The target is ferrous iron transport protein A from Acetobacteraceae.

Target sequence: MRLTQLSVASHSVIDHIEPLGPDDVIARRLGELGFVPGEPVRMIAHGPLGGDPVAVEIGFTRFALRQAEADRVILRSDPGERLAAE

Starting nanobody, numbered sequentially along the chain: EVQLLESGGGEVQPGGSLRLSCAASGFIISRHAMSWYRQAPGKQREWVSTILVDGSTLYAESVKGRFTISRDNAKNTLYLQMSSLRAEDTAVYYCAKARYDDGLITVIMDDGYWGQGTLVTVKP

All structures and all gains or losses in binding described here are computational predictions, with no measurement to confirm them.

The first mutant, T106R, is expected to be a weaker binder than the starting design. Thr106, in the binder's CDR3, forms a backbone-to-backbone hydrogen bond with Ala64 on a target strand. Arginine could in principle keep that bond, so its long, charged side chain may be the difficulty, but the mutant has no reliable bound model to show this. The starting design remains the parent sequence, on which new substitutions are made.

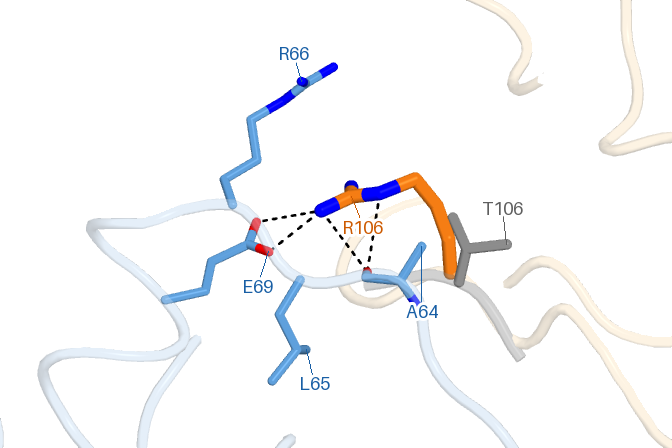
T106R beside target Ala64, Leu65, Arg66 and Glu69, with the old side chain gray, the new one orange and target residues blue. Here and below, any dashes link polar atoms that lie close in one sampled model; the text follows the consensus of the predictions, so the two can differ.

Y59R/Y100A/T106D/I108P underperforms in silico and is set aside. In the parent sequence, Tyr59 grazes target Ala45, Tyr100 hydrogen-bonds to target Arg29, and Thr106 and Ile108 pair with the backbone of target Ala64 and Arg62. The mutant's placement is uncertain. Proline lacks an amide hydrogen and could interrupt the pairing, although the other substitutions may also contribute.

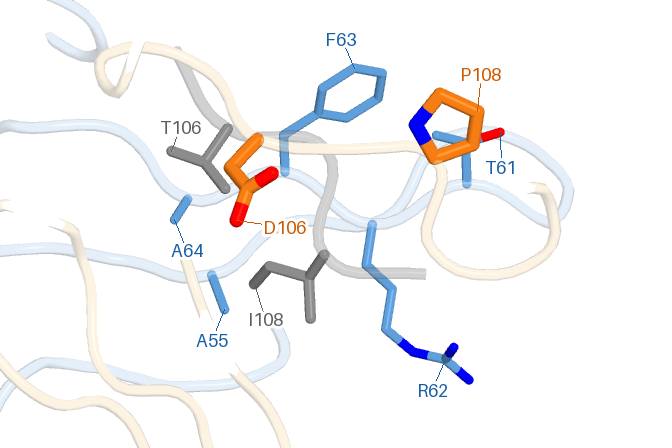
I108P and T106D, overlaid on the parent's pose, with target Ala55 and Thr61 to Ala64.

For S56R/D102S/L104R/V107I, the predicted effect is strongly negative. Binder Ser56, Leu104 and Val107 originally rest against target Pro53, Ile26 and Phe63, respectively, while binder Asp102 forms a salt bridge with target Arg29. No convincing complex emerges for the mutant. Removing an acid and adding two arginines plausibly suits this arginine-rich site poorly.

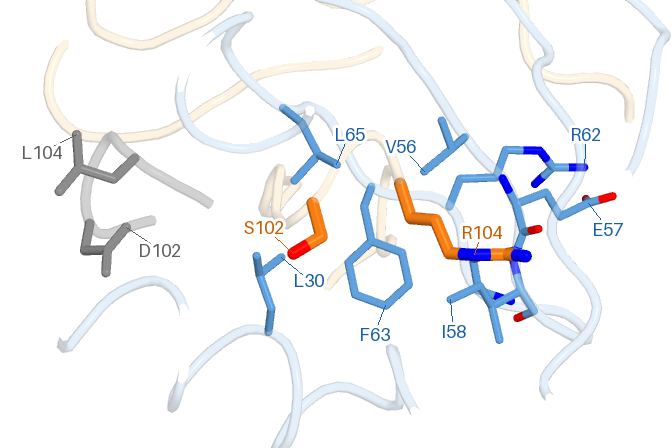
L104R and D102S, overlaid on the parent's pose, with target residues including Leu30, Arg62 and Phe63.

M109E is predicted to stabilize the complex. Met109 in CDR3 only skims target Phe60, Thr61 and Arg62. Glutamate settles against the latter two, hydrogen-bonds to the Arg62 backbone and forms a salt bridge with its side chain, so charge pairing is a likely source of the gain. Elsewhere, binder Leu104 gains contact with target Glu69. This mutant becomes the parent sequence.

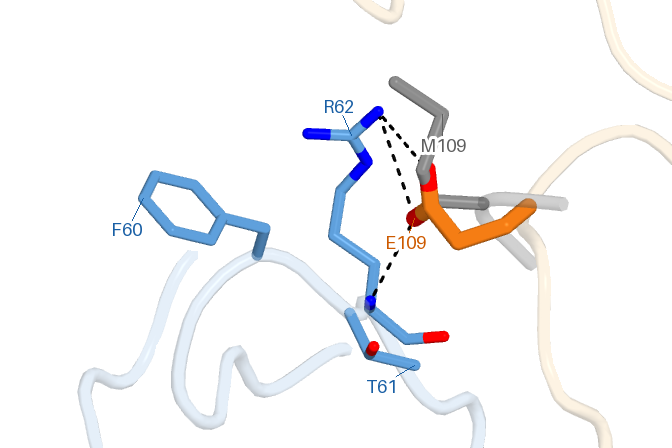
M109E with target Phe60, Thr61 and Arg62.

L52V/D102S/I108L/E109A is expected to be a much weaker binder than this new parent. It removes the acids that pair with target Arg29 and Arg62. It also reshapes binder Leu52, which touches target Pro53 and Ala64, and binder Ile108, which lies along target Arg62 to Ala64. The lost salt bridges are reasonable suspects, but the new contacts cannot be assigned with confidence.

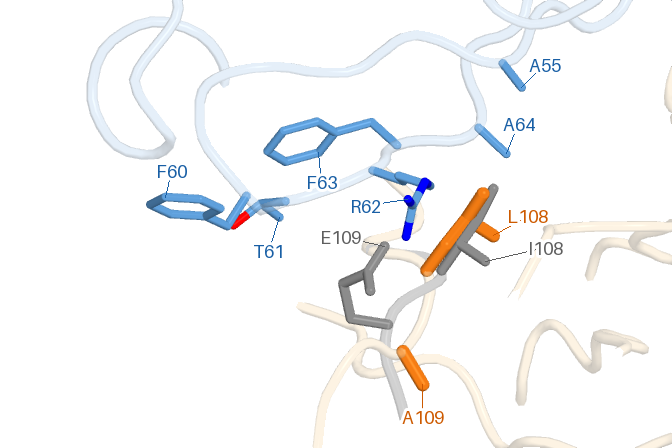
I108L and E109A with target Ala55 and Phe60 to Ala64.

T57V/I105L/V107L/I108M underperforms by a wide margin in silico. Binder Val57 picks up target Pro48, and Leu107 still meets target Phe63. However, binder Leu105 leaves the pocket that isoleucine fills between target Arg29, Leu30, Leu33 and Leu65. Binder Met108 loses the backbone bond and nearly all the packing, and framework Trp47 loses contact with target Arg62. Even substitutions that preserve hydrophobicity can apparently disturb a close fit.

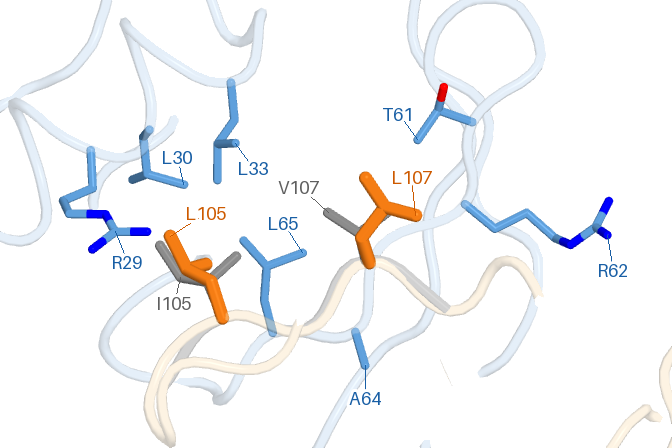
I105L and V107L with target residues including Arg29, Leu30, Leu33 and Leu65.

The pair L58V/I108L is predicted to be damaging. Binder Leu108 keeps the contacts of isoleucine. In CDR2, the shorter Val58 holds target Ala45 and Pro53 but no longer reaches Val54 and Ala55, and binder Leu52 loses target Ala64. Thinner CDR2 packing is the more visible explanation, though neither substitution is tested alone. The parent sequence stays as it is.

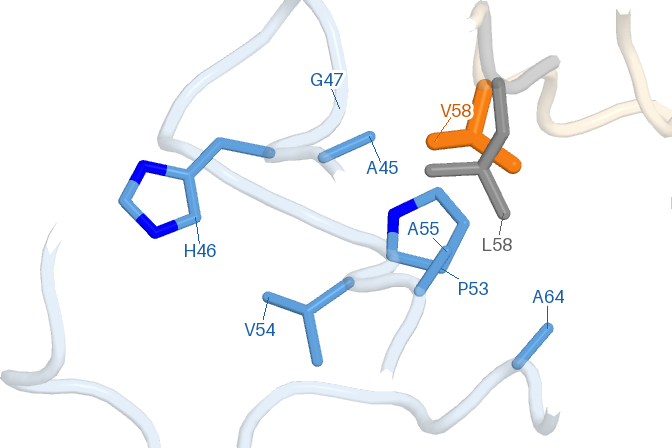
L58V with target Ala45 to Gly47, Pro53 to Ala55, and Ala64.

L104N/T106V outperforms the parent sequence in silico. Binder Asn104 keeps leucine's contacts with target Ile26 and Glu69 and adds a hydrogen bond to Glu69, while Val106 preserves the backbone bond to target Ala64. An amide is a natural neighbor for a carboxylate, and valine favors extended backbones, so either substitution could help. Both are carried forward.

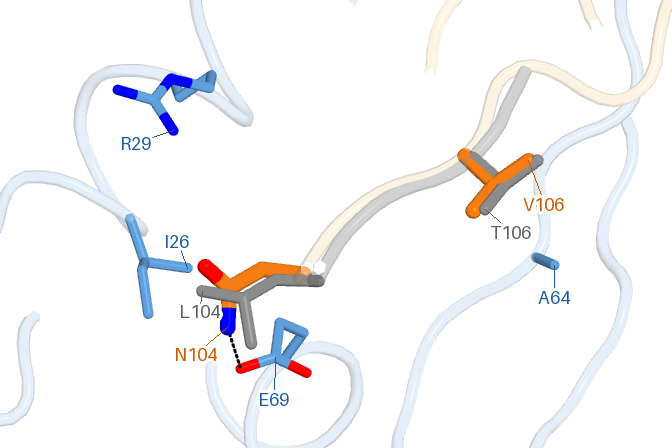
L104N and T106V with target Ile26, Arg29, Ala64 and Glu69.

L52I/Y59H/I105M/I108N is predicted to destabilize the complex severely. In the parent's CDR2, Leu52 touches target Pro53 and Tyr59 hardly reaches the target, whereas Ile105 and Ile108 in CDR3 pack extensively. The mutant yields no dependable binding geometry. A flexible methionine in the pocket and a polar asparagine against target Phe63 and Ala64 may both erode the hydrophobic fit.

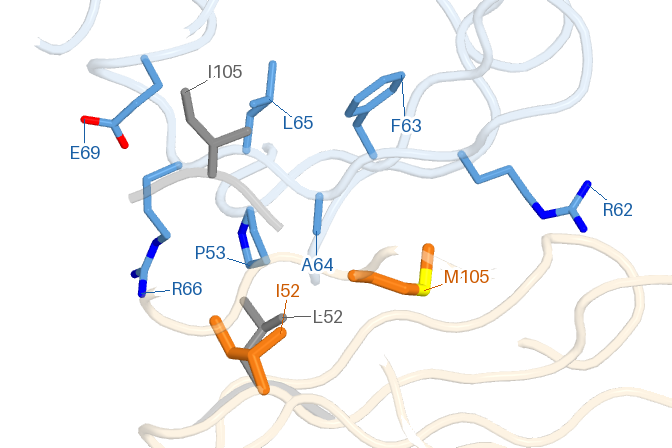
I105M and L52I, overlaid on the parent's pose, with target Pro53, Arg62 to Arg66, and Glu69.

On its own, I105F has a negative predicted effect. The ring retains isoleucine's pocket contacts and extends to target Ile26 and Glu69, and binder Ser56 gains a hydrogen bond to target Arg66. Meanwhile, binder Asn104 stops packing against target Glu69. Phenylalanine may crowd its neighbor, a reminder that touching more residues need not mean fitting better. Ile105 is kept.

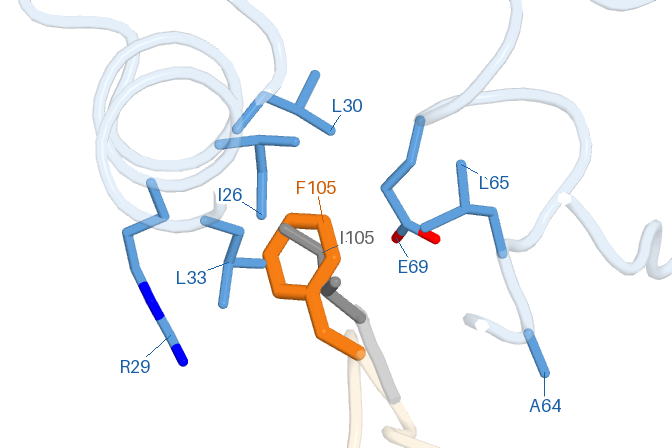
I105F among target Ile26, Arg29, Leu30, Leu33, Leu65 and Glu69.

L58M/I105F is expected to be a far weaker binder than the parent sequence. The contact changes seen with I105F recur, and binder Met58 gives up target Ala45 and Val54, keeps Pro53 and Ala55, and gains Ala64. Because the predicted loss exceeds that of I105F alone, methionine appears to add its own penalty, perhaps by covering this patch less well than branched leucine.

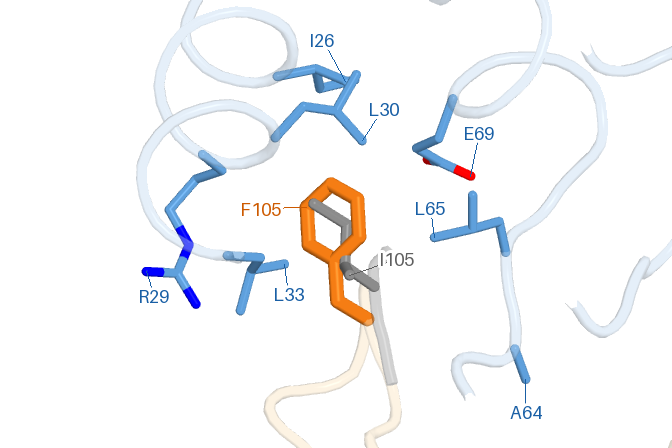
I105F in the double mutant, with target Ile26, Arg29, Leu30, Leu33, Leu65 and Glu69.

T57I/L58Y/D102T/V107I is predicted to be highly damaging. Binder Thr57 is peripheral and Val107 leans on target Phe63, while binder Leu58 is closely packed and Asp102 pairs with target Arg29. Threonine cannot form that salt bridge, and tyrosine may be too bulky at position 58. Without a trustworthy model of the bound mutant, the cause remains open.

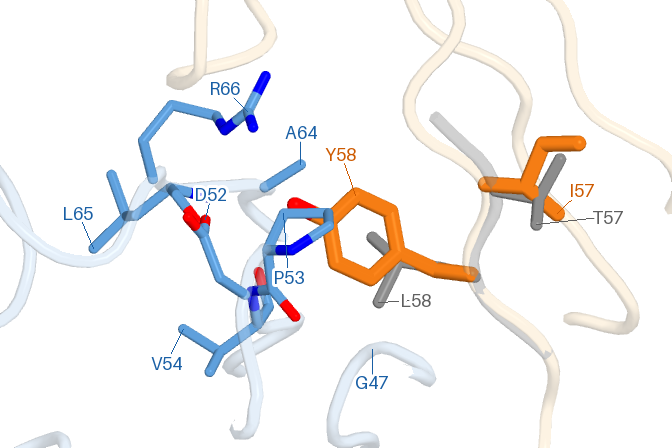
L58Y and T57I, overlaid on the parent's pose, with target residues including Gly47, Asp52, Pro53 and Val54.

The predicted effect of L58E/Y59F/I105M/V106I is also sharply negative, and its placement on the target is unresolved. Glutamate would bring a charge to the nonpolar patch of target Ala45, Pro53, Val54 and Ala55, probably a costly burial. That cannot be separated from replacing the binder's pocket-filling Ile105, backbone-paired Val106 and marginal Tyr59.

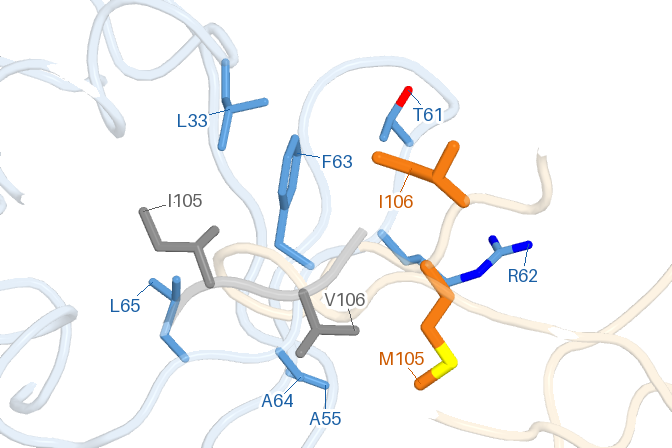
I105M and V106I, overlaid on the parent's pose, with target Leu33, Ala55 and Thr61 to Leu65.

D102E/V106P greatly underperforms in silico, with no well-defined bound structure. Proline at binder position 106 removes the amide hydrogen and restricts the backbone just where valine pairs with target Ala64, which could break the pairing. Binder Glu102 retains the charge that meets target Arg29, though its extra length may matter too.

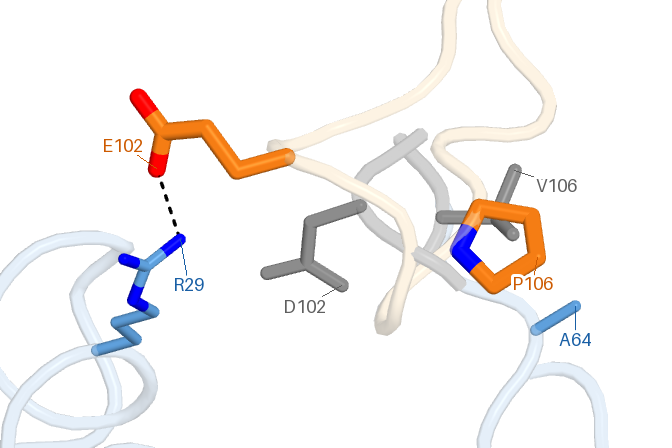
V106P and D102E with target Arg29 and Ala64.

L52W/I105V/V106W/E109D is predicted to destabilize the complex substantially. It puts large rings where the binder meets target Pro53 and Ala64, and shortens the side chains that fill the pocket and reach target Arg62. Crowding and lost reach are both plausible, but the model is too uncertain to distinguish them. The parent sequence still carries only L104N/T106V/M109E.

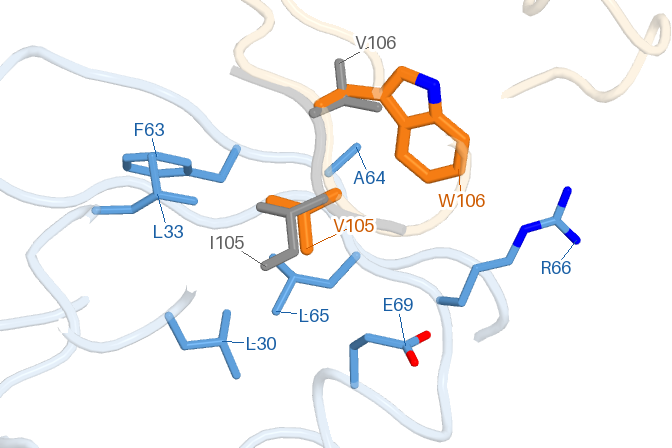
I105V and V106W with target Leu30, Leu33, Phe63 to Arg66, and Glu69.

D54Y/S56G/L58I/V107I is predicted to be advantageous. Binder Tyr54 trades a salt bridge with target Arg66 for packing against it and a hydrogen bond to target Asp52. Binder Gly56 gives up most of serine's contact with target Pro53, but Ile58 keeps all of leucine's partners and adds target His46 and Gly47. In CDR3, Ile107 reaches target Thr61 as well as Phe63. Broader packing probably outweighs the losses, though no single substitution can be credited. All four enter the parent sequence.

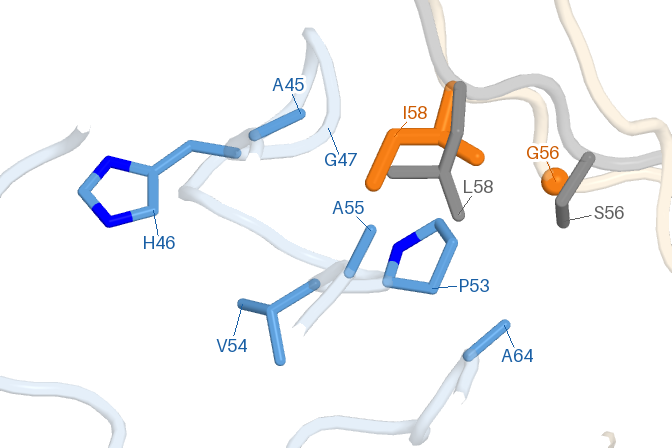
L58I and S56G with target Ala45 to Gly47, Pro53 to Ala55, and Ala64.

With Y100D, the nanobody is expected to be a weaker binder. Its Tyr100 now lies against target Leu33, and aspartate finds no lasting contact in its place. Binder Asn104 gains a backbone bond to target Arg66, while Val106 loses its packing against target Ala64. A short, charged group seems a poor replacement for a ring beside leucine, and Tyr100 stays.

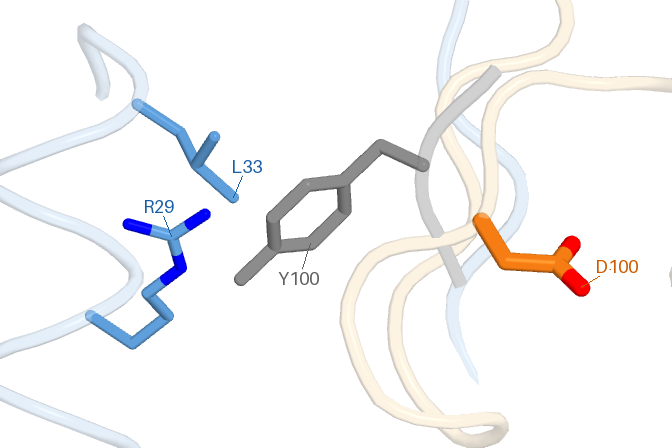
Y100D with target Arg29 and Leu33.

Y59F/Y100F/V106D/I107L underperforms markedly in silico. Binder Phe59 and Leu107 keep their predecessors' contacts, Phe100 shifts from target Leu33 to Arg29, and binder Ile105 gains target Glu69. Binder Asp106 retains the backbone bond to target Ala64 but loses the packing there. Aspartate's charge and low strand propensity may contribute, but these modest contact changes do not fully explain so large a drop.

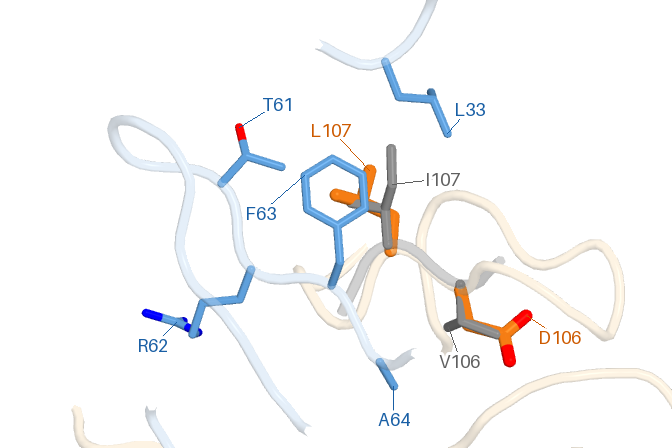
I107L and V106D with target Leu33 and Thr61 to Ala64.

The best design overall carries D54Y/S56G/L58I/L104N/T106V/V107I/M109E. It is expected to be a much stronger binder than the starting nanobody, with moderate confidence in its modelled interface.

Final sequence: EVQLLESGGGEVQPGGSLRLSCAASGFIISRHAMSWYRQAPGKQREWVSTILVYGGTIYAESVKGRFTISRDNAKNTLYLQMSSLRAEDTAVYYCAKARYDDGNIVIIEDDGYWGQGTLVTVKP

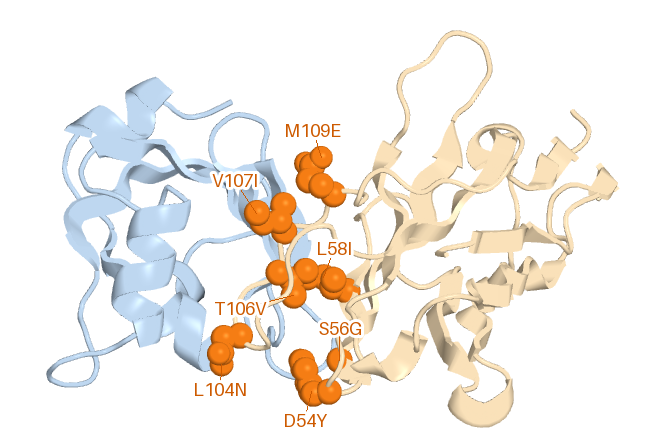
The whole final complex, with the target pale blue, the binder pale orange and side chains that differ from the start as orange spheres.

For this target, the predictions favor a CDR3 that runs along the strand from Thr61 to Leu65, with binder positions 106 and 108 bonded to the backbone of target Ala64 and Arg62. Hydrophobic, beta-branched residues serve best here: Ile105 in the pocket between target Arg29, Leu30, Leu33 and Leu65, followed by binder Val106, Ile107 and Ile108. Around them, the favored binder has Tyr100 against target Leu33, Asp102 paired with target Arg29, and Asn104 bonded to target Glu69. Binder Glu109 is advantageous as a single substitution, although its salt bridge to target Arg62 is not among the final model's main contacts.

In CDR2, the predictions favor isoleucine or leucine at position 58, covering the patch around target Ala45 and Pro53, with binder Leu52 alongside. Tyr54 and Gly56 are supported only as part of a combination. Framework Trp47, Glu61 and Lys64 contact target Arg62, Val8 and His46, but no alternatives are tested.

The clearest things to avoid on the binder are phenylalanine at 105, arginine at 106, aspartate at 100 and, at least alongside Phe105, methionine at 58. Combined mutants also argue, less directly, against proline in the paired backbone, removal of the acids facing the target's arginines, and small, charged or aromatic residues at 58.